Shaping a nanobody against a HicB family protein

The target was a HicB family protein, or possibly one domain of it. The site on it spanned helix, strands and loops, with a mix of charged, aromatic and aliphatic side chains.

Target sequence: MKTFTFKAVVEKDDGKWVAYVAELRDKGGATWGDTREEAIRNLEEVIRLLLEDMEECGELNLFEEKLRKKGVKISLEPFISVTV

Starting nanobody: DVQLVESGGGSVQAGGSLRLSCAASGRSLKSLVIAWFRQAPGKEREFVVAISGLQGHTSYADSVKGRFTISVDNAKDTVYLQMNSLKPEDTAVYYCAASEIWYTSPKKYDYWGLGTQVTVSS

The two are predicted to dock like this:
């Protein structure tokens, strides 16, 4: 089991809330919701789906190394933590 | 790059149905939000519906809720828009568009198809 922690970007746009993670943006790491809390919950689900897919495809270790090489540090809020 | 090809447009009487398809290539739909926009003559493009390819999360414009249904087939990299109970006001060119982030503004979408005509007669 591994826990990943990401800094989420959460913005209001046209009456909805958009949420995404920079490290996963090009892989589908974005979603939305009618409230800020809903968008964050939806983003947690999206991140879980992406990490589980990487694990099943044998790509998770490479992704971890990519994050480590970037010096991904604890950012202030908001944070999304996902255990796989 | 992403290429989008629409199909399924045509003419139908009011109350009828059509199913539009948007075939994507270049990137997996799982990495994208796919949206349909439409443009009637003399009007600006307006948002119709979007779906996230990965999550299947949807957002519909109020004018089409309950009549239109969007779905995605990730194995075929194709998005479908089922349009039921069509009205003359639905007459427009329908465009498939894609972005990494969900938006309702057409100016925020980077990838566009060429469009397919939908005509609804009284």
């Amino acid at each position: 089991m591994k826990t990943f922690t990401f800094k989420a970007v959460v913005e209001k746009d046209d009456g909805k809330w958009v949420a995404y993670v920079a490290e996963l943006r090009d892989k589908g790491g974005a979603t939305w919701g009618d409230t800020r809390e809903e968008a964050i919950r939806n983003l947690e689900e999206v991140i879980r789906l992406l990490l589980e897919d990487m694990e099943e495809c044998g790509e998770l270790n490479l992704f971890e190394e990519k994050l480590r090489k970037k010096g991904v540090k604890i950012s202030l809020e908001p944070f999304i933590s996902v255990t796989v | 790059d992403v290429q989008l090809v629409e199909s399924g447009g045509g003419s139908v009487q009011a109350g009828g149905s059509l199913r539009l398809s948007c075939a994507a290539s270049g990137r997996s739909l799982k990495s994208l939000v796919i949206a349909w926009f439409r443009q009637a003559p003399g009007k600006e493009r307006e948002f119709v519906v979007a779906i996230s390819g990965l999550q299947g999360h949807t957002s519909y414009a109020d004018s089409v809720k309950g009549r239109f249904t969007i779905s995605v087939d990730n194995a075929k990299d194709t998005v479908y828009l089922q349009m039921n109970s069509l009205k003359p006001e639905d007459t427009a060119v329908y465009y498939c568009a894609a972005s990494e982030i969900w938006y309702t503004s057409p100016k925020k979408y980077d990838y566009w198809g060429l469009g397919t005509q939908v005509t609804v007669s009284s």

Numbering runs sequentially along each chain and follows no antibody scheme. All the structures, gains, losses and ties here were computed, not measured. Each round changed the running best nanobody, and its changes were carried forward only if they improved on it.

Round 1 made S52N and W102F, and was predicted to far outperform the starting design. Position 52 still rested against target W32. The smaller ring at 102 kept target K16 and W32 but let go of V18, while binder S59 gained a hydrogen bond to target W32. The fit around that tryptophan may have improved, though neither change can take the credit alone. Both were kept.

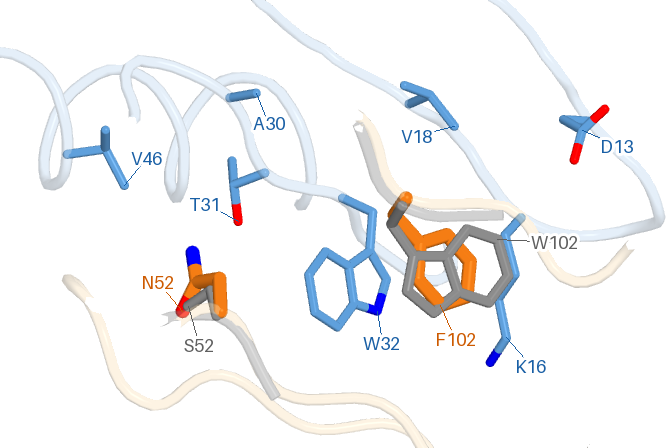
S52N and W102F near target K16, V18 and W32, with old side chains in gray, new ones in orange and target residues in blue. The close-ups each come from a single predicted structure, whose polar contacts are dashed; the text goes by what most predictions agree on, which may be fewer bonds.

Round 2 tried A50S and L54V, which I'd call neutral for predicted binding. Position 50 only grazed target W32 either way. Valine at 54 kept target L49 and L50 and added G28 and V46, suggesting that this greasy patch could accept a shorter hydrophobic side chain.

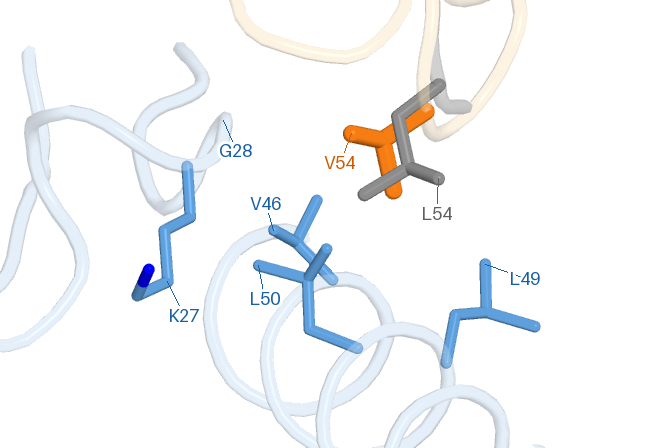
L54V with target G28, V46, L49 and L50.

Introduced in round 3, E100D and F102A were a large setback for modelled binding. Aspartate preserved the salt bridge to target R25 but no longer reached D26. Alanine still touched target W32 but lost K16. Shortening both side chains probably left too little surface against the target, despite new hydrogen bonds elsewhere.

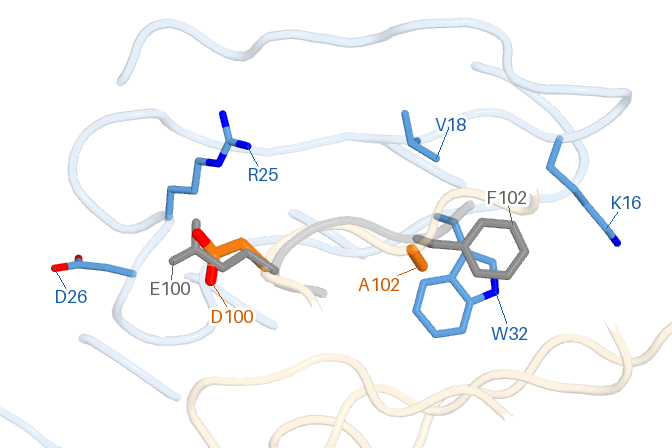
E100D and F102A with target K16, R25, D26 and W32.

In round 4, S59D and F102L were predicted to match the running best. Leucine lost the ring's contact with target K16, while aspartate traded a hydrogen bond to target W32 for a salt bridge with that same lysine. One change may have offset the other.

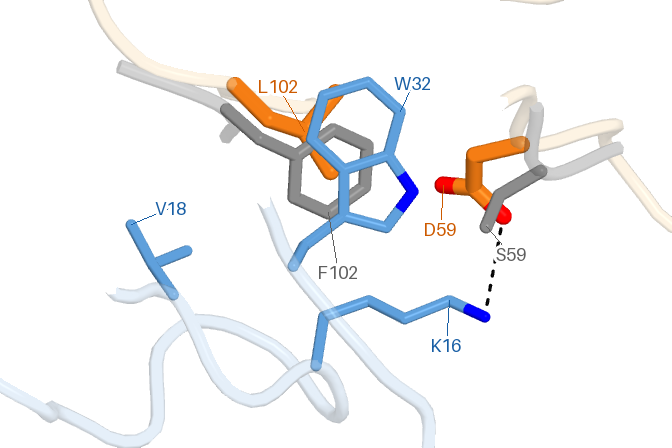
S59D and F102L beside target K16, V18 and W32.

Round 5 paired S31N with F102H, and I'd call the pair a heavy loser for predicted binding. Position 31 stayed against target K27. Histidine kept target W32 but lost K16, and binder S59 lost its hydrogen bond. A more polar ring may suit this spot poorly, although the asparagine could share the blame.

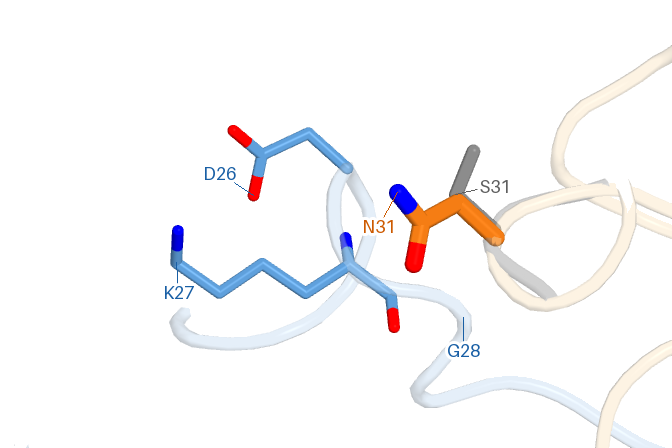
S31N beside target D26, K27 and G28.

L54Y and Q55Y, introduced in round 6, set computed binding far back. Binder Q55 had hydrogen-bonded to target T31, E45 and the backbone of N42, and tyrosine made none of those bonds. Binder H57 and S59 also lost their hydrogen bonds to target W32. The tyrosine at 54 found new ones to target D53 and the L49 backbone, apparently too little to repay the disruption.

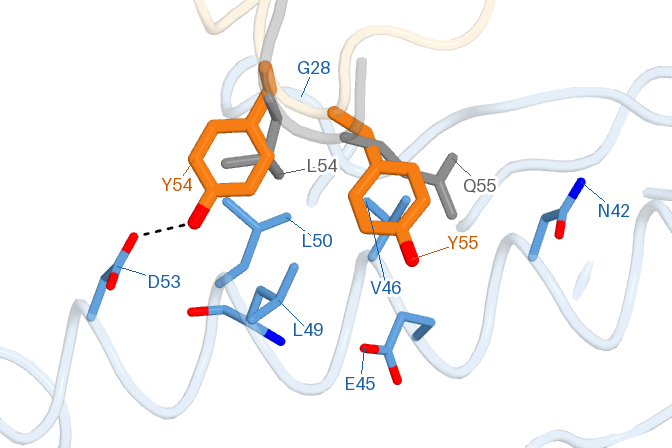
L54Y and Q55Y with target N42, E45, L49 and D53.

Round 7's R27Q and E100R were predicted to underperform the running best. Binder position 27 lost its hydrogen bond to the backbone of target D26. Reversing the charge at 100 moved its salt bridge from target R25 to D26. The original arrangement seemed preferable, though either change could have caused the drop.

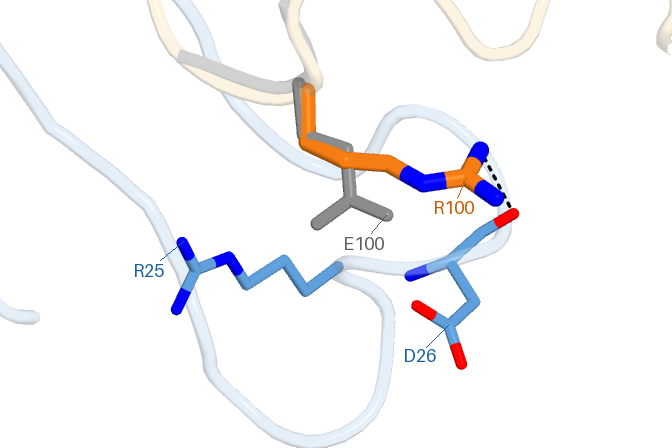
E100R with target R25 and D26.

Round 8 brought L32F and Q55N, which I'd call a loser for expected binding. Binder position 32 had no lasting contact before or after. Asparagine, one carbon shorter than glutamine, kept the hydrogen bond to target E45 but lost those to T31 and N42, so reach may matter here.

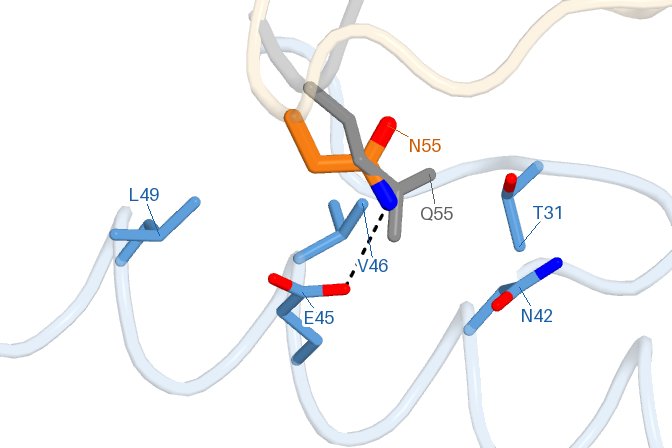
Q55N with target T31, N42 and E45.

Introduced in round 9, N52W and S59I were a large predicted setback. Both original residues had lain against target W32, with the serine also hydrogen-bonding to it. The new design could not be placed reliably on the target, so crowding by the bulkier side chains is only a guess.

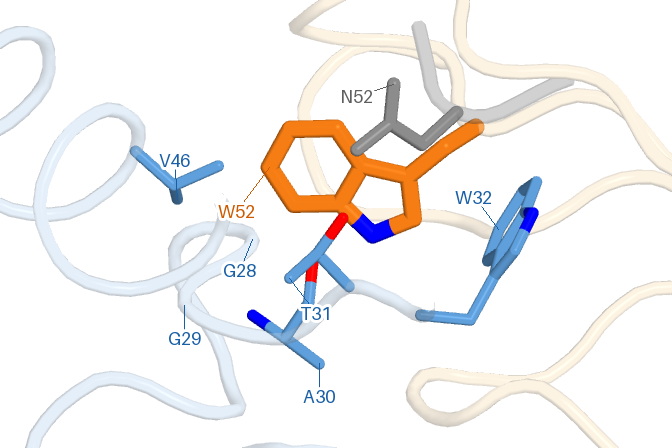
N52W near target A30, T31 and W32.

In round 10, K30Y and Y103L fell short of the running best in predicted binding. Before and after, binder position 30 only skimmed target K27 and G28, as 103 did target D13. Binder E100 lost touch with target D26, but the contacts offered no clear explanation.

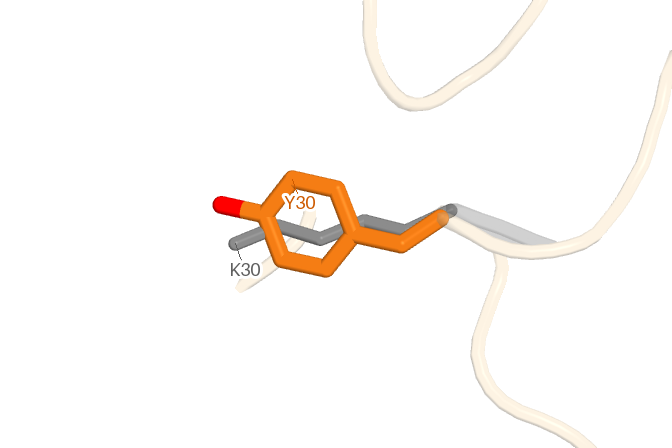
K30Y, with no target residue near enough to draw.

Round 11 tried L54K and T104S, and I'd call them neutral for modelled binding. Lysine's long hydrocarbon stem can stand in for leucine, and it lay along target V46, L49 and L50 while its charged tip paired with D53. Serine kept threonine's hydrogen bond to target D14 and also bonded to D13. The extra polar contacts brought no net gain, so neither change was kept.

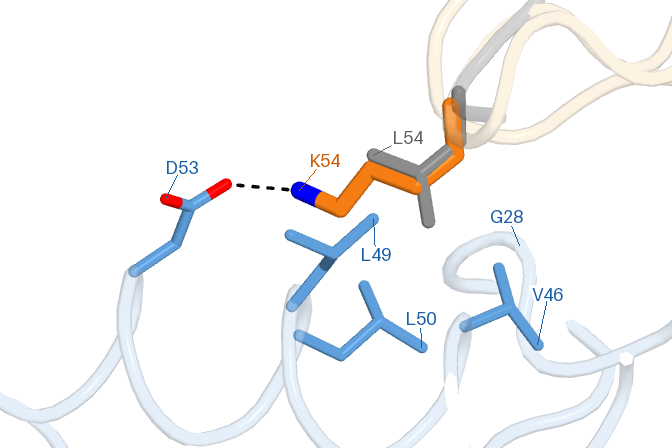
L54K with target V46, L49, L50 and D53.

Put into the nanobody in round 12, K30S and Q55R were a large setback for predicted binding. Position 30 remained at the fringe. Arginine formed a salt bridge with target E45 but gave up glutamine's bonds to T31 and N42, and binder H57 and S59 lost their hydrogen bonds to target W32. A complementary charge was apparently a poor substitute for that network.

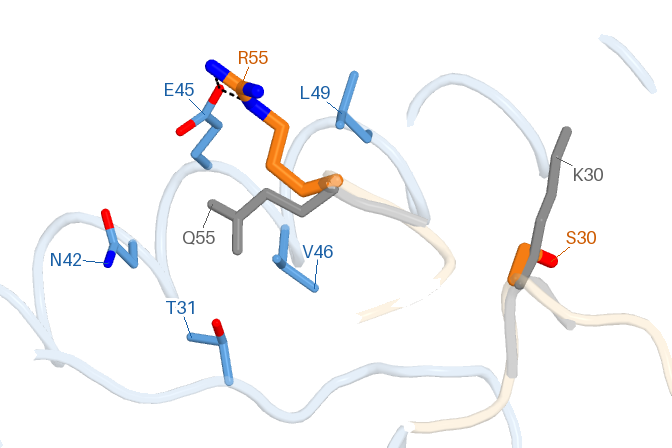
K30S and Q55R, with target T31, N42, E45 and L49.

Round 13's S31T and T104N were computed to be about level with the running best. Threonine sat against target K27 as serine had, and asparagine still hydrogen-bonded to target D14, through its backbone. These modest polar swaps seemed to preserve both roles.

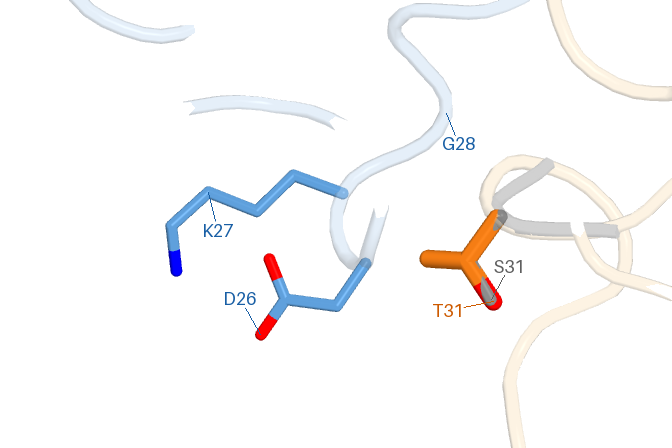
S31T beside target D26, K27 and G28.

Round 14 combined V33L and I101V, a pair I'd call a loser for predicted binding. Position 33 still met target W32, and valine at 101 kept target Y20 and R25 while adding V18. No lost contact explained the result, though a subtler mismatch in shape is possible.

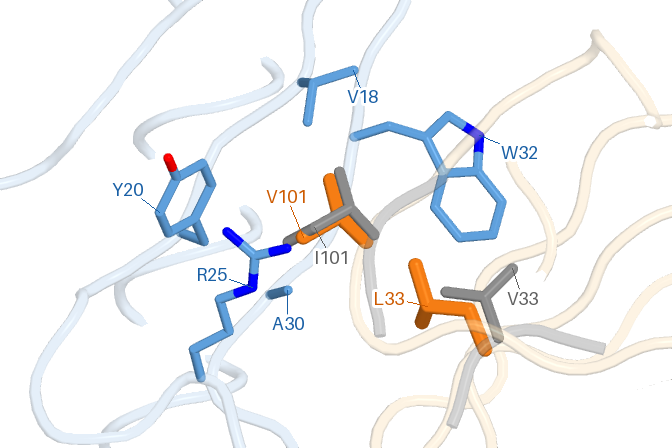
V33L and I101V with target V18, Y20, R25 and W32.

Introduced together in round 15, S59F and I101V were a large setback for expected binding. Valine retained target Y20 and R25. Phenylalanine leaned on target K16 and W32 but could not supply serine's hydrogen bond. Since the previous round shared I101V and fell less, a bulky nonpolar residue at 59 looked costly.

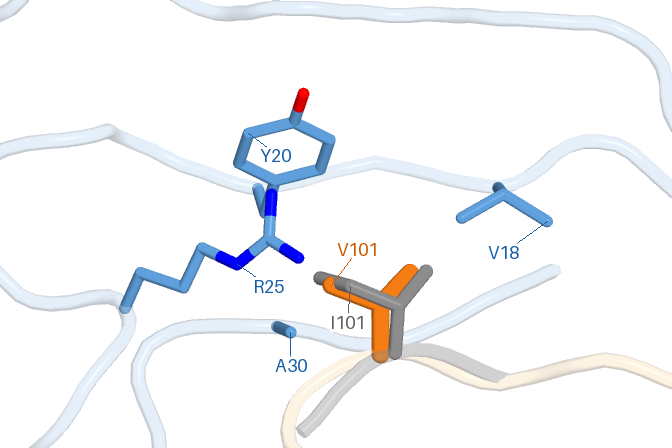
I101V with target V18, Y20, R25 and A30.

In round 16, S31N and I101Y were predicted to trail the running best by a wide margin. Position 31 held on to target K27. Tyrosine kept target Y20 and R25 and added A30, but neighboring binder E100 lost target D26. The ring may have been too large, although S31N had now appeared in two steep drops.

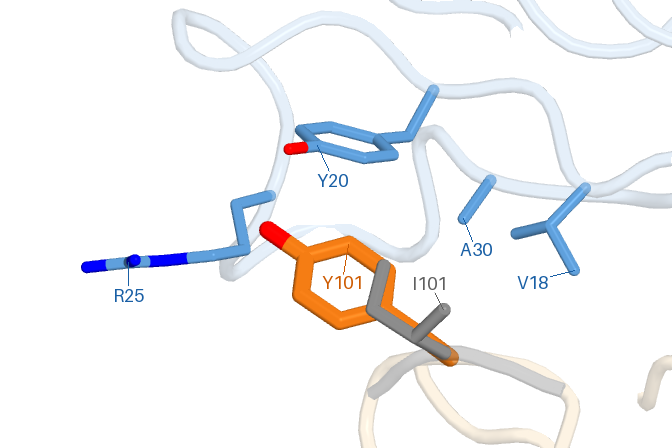
I101Y with target V18, Y20, R25 and A30.

Round 17 made I51F and T104V, which I'd call a loser for computed binding. Position 51 remained only marginally in touch with target W32. Valine resembles threonine without the hydroxyl, and it lost the hydrogen bond to target D14. It lay against target D14 and K16 and bonded to D13 through its own backbone, but this charged patch may prefer a polar side chain.

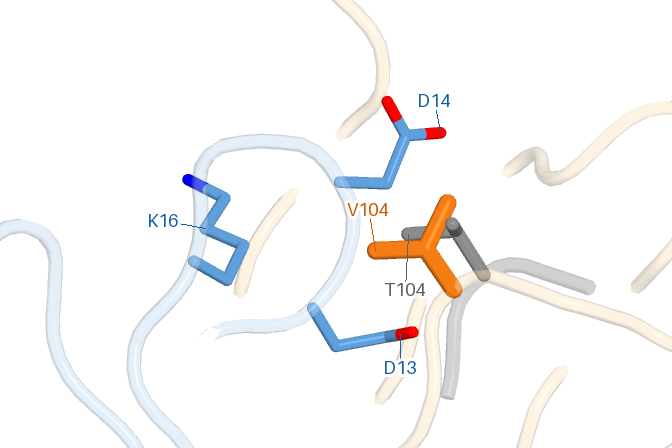
T104V beside target D13, D14 and K16.

Introduced in round 18, H57L and I101L were an improvement for predicted binding. Leucine at 57 gave up histidine's hydrogen bonds to target W32 but stayed against it. Leucine at 101 kept target Y20 and R25 and added V18. Elsewhere, binder K30 gained a salt bridge to target D53, and binder L54 reached target V46. Better hydrophobic fit is a plausible reason, though the two changes were never separated. Both joined the running best.

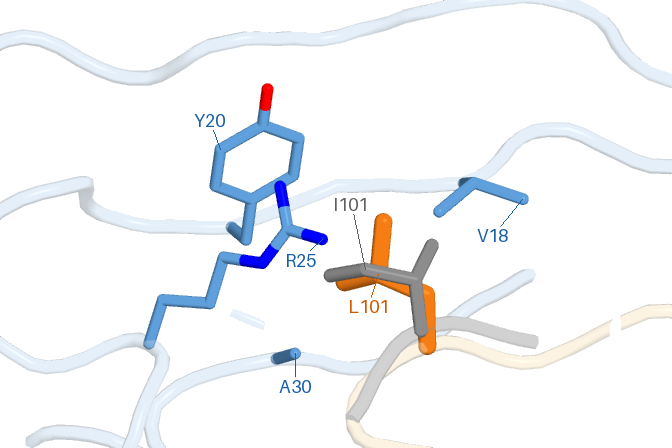
I101L with target V18, Y20, R25 and A30.

Round 19's V33I and Q55N were predicted to underperform that new running best. Position 33 stayed on target W32. Asparagine again lost the hydrogen bonds to target T31 and N42, and binder K30 lost its salt bridge. Binder N52 picked up bonds to target T31 and the A30 backbone, apparently without making up the difference.

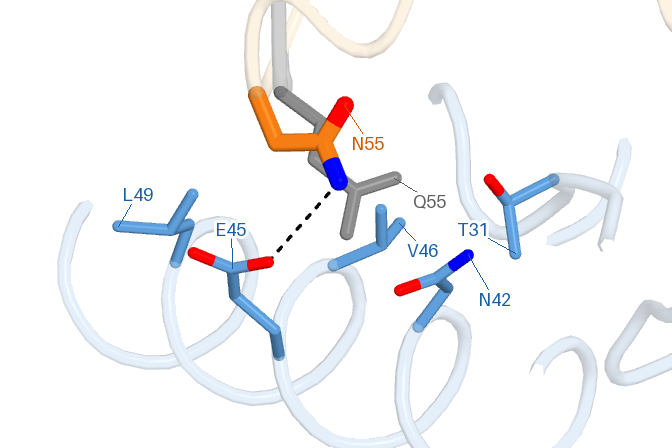
Q55N near target T31, N42, E45 and V46.

The overall best came from round 18 and carried S52N, H57L, I101L and W102F. It was predicted to bind far better than the starting design, and its interface was modelled with confidence.

Final nanobody: DVQLVESGGGSVQAGGSLRLSCAASGRSLKSLVIAWFRQAPGKEREFVVAINGLQGLTSYADSVKGRFTISVDNAKDTVYLQMNSLKPEDTAVYYCAASELFYTSPKKYDYWGLGTQVTVSS

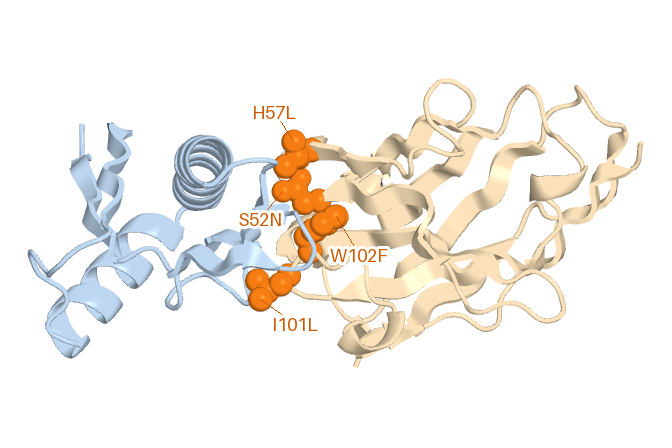
The whole final complex, with the target in pale blue, the binder in pale orange and side chains that differ from the start as orange spheres.

Because changes always came in pairs, each position's preference is an inference. The predictions favored surrounding target W32 with binder V33, N52, L57, S59 and F102, and placing a leucine at 101 against target V18, Y20 and R25. They also favored glutamine at 55, linking target T31, N42 and E45, since every design that replaced it fared worse. Position 54 accepted leucine, valine or lysine, each offering aliphatic surface to target L49 and L50. Around this core, the favored design paired binder E100 with target R25, binder R27 with the backbone of target D26, and binder K30 and K108 with target D53 and D13. A small polar residue at 104 suited target D14.

The predictions argued against bulky residues at binder positions 52 and 59, alanine or histidine at 102, valine or tyrosine at 101, and asparagine at 31. Designs that enlarged 33, shortened 100 or reversed its charge also lost ground. Overall, they favored moderately sized hydrophobic side chains over the target's strands, with glutamine's hydrogen bonds to the helix left intact.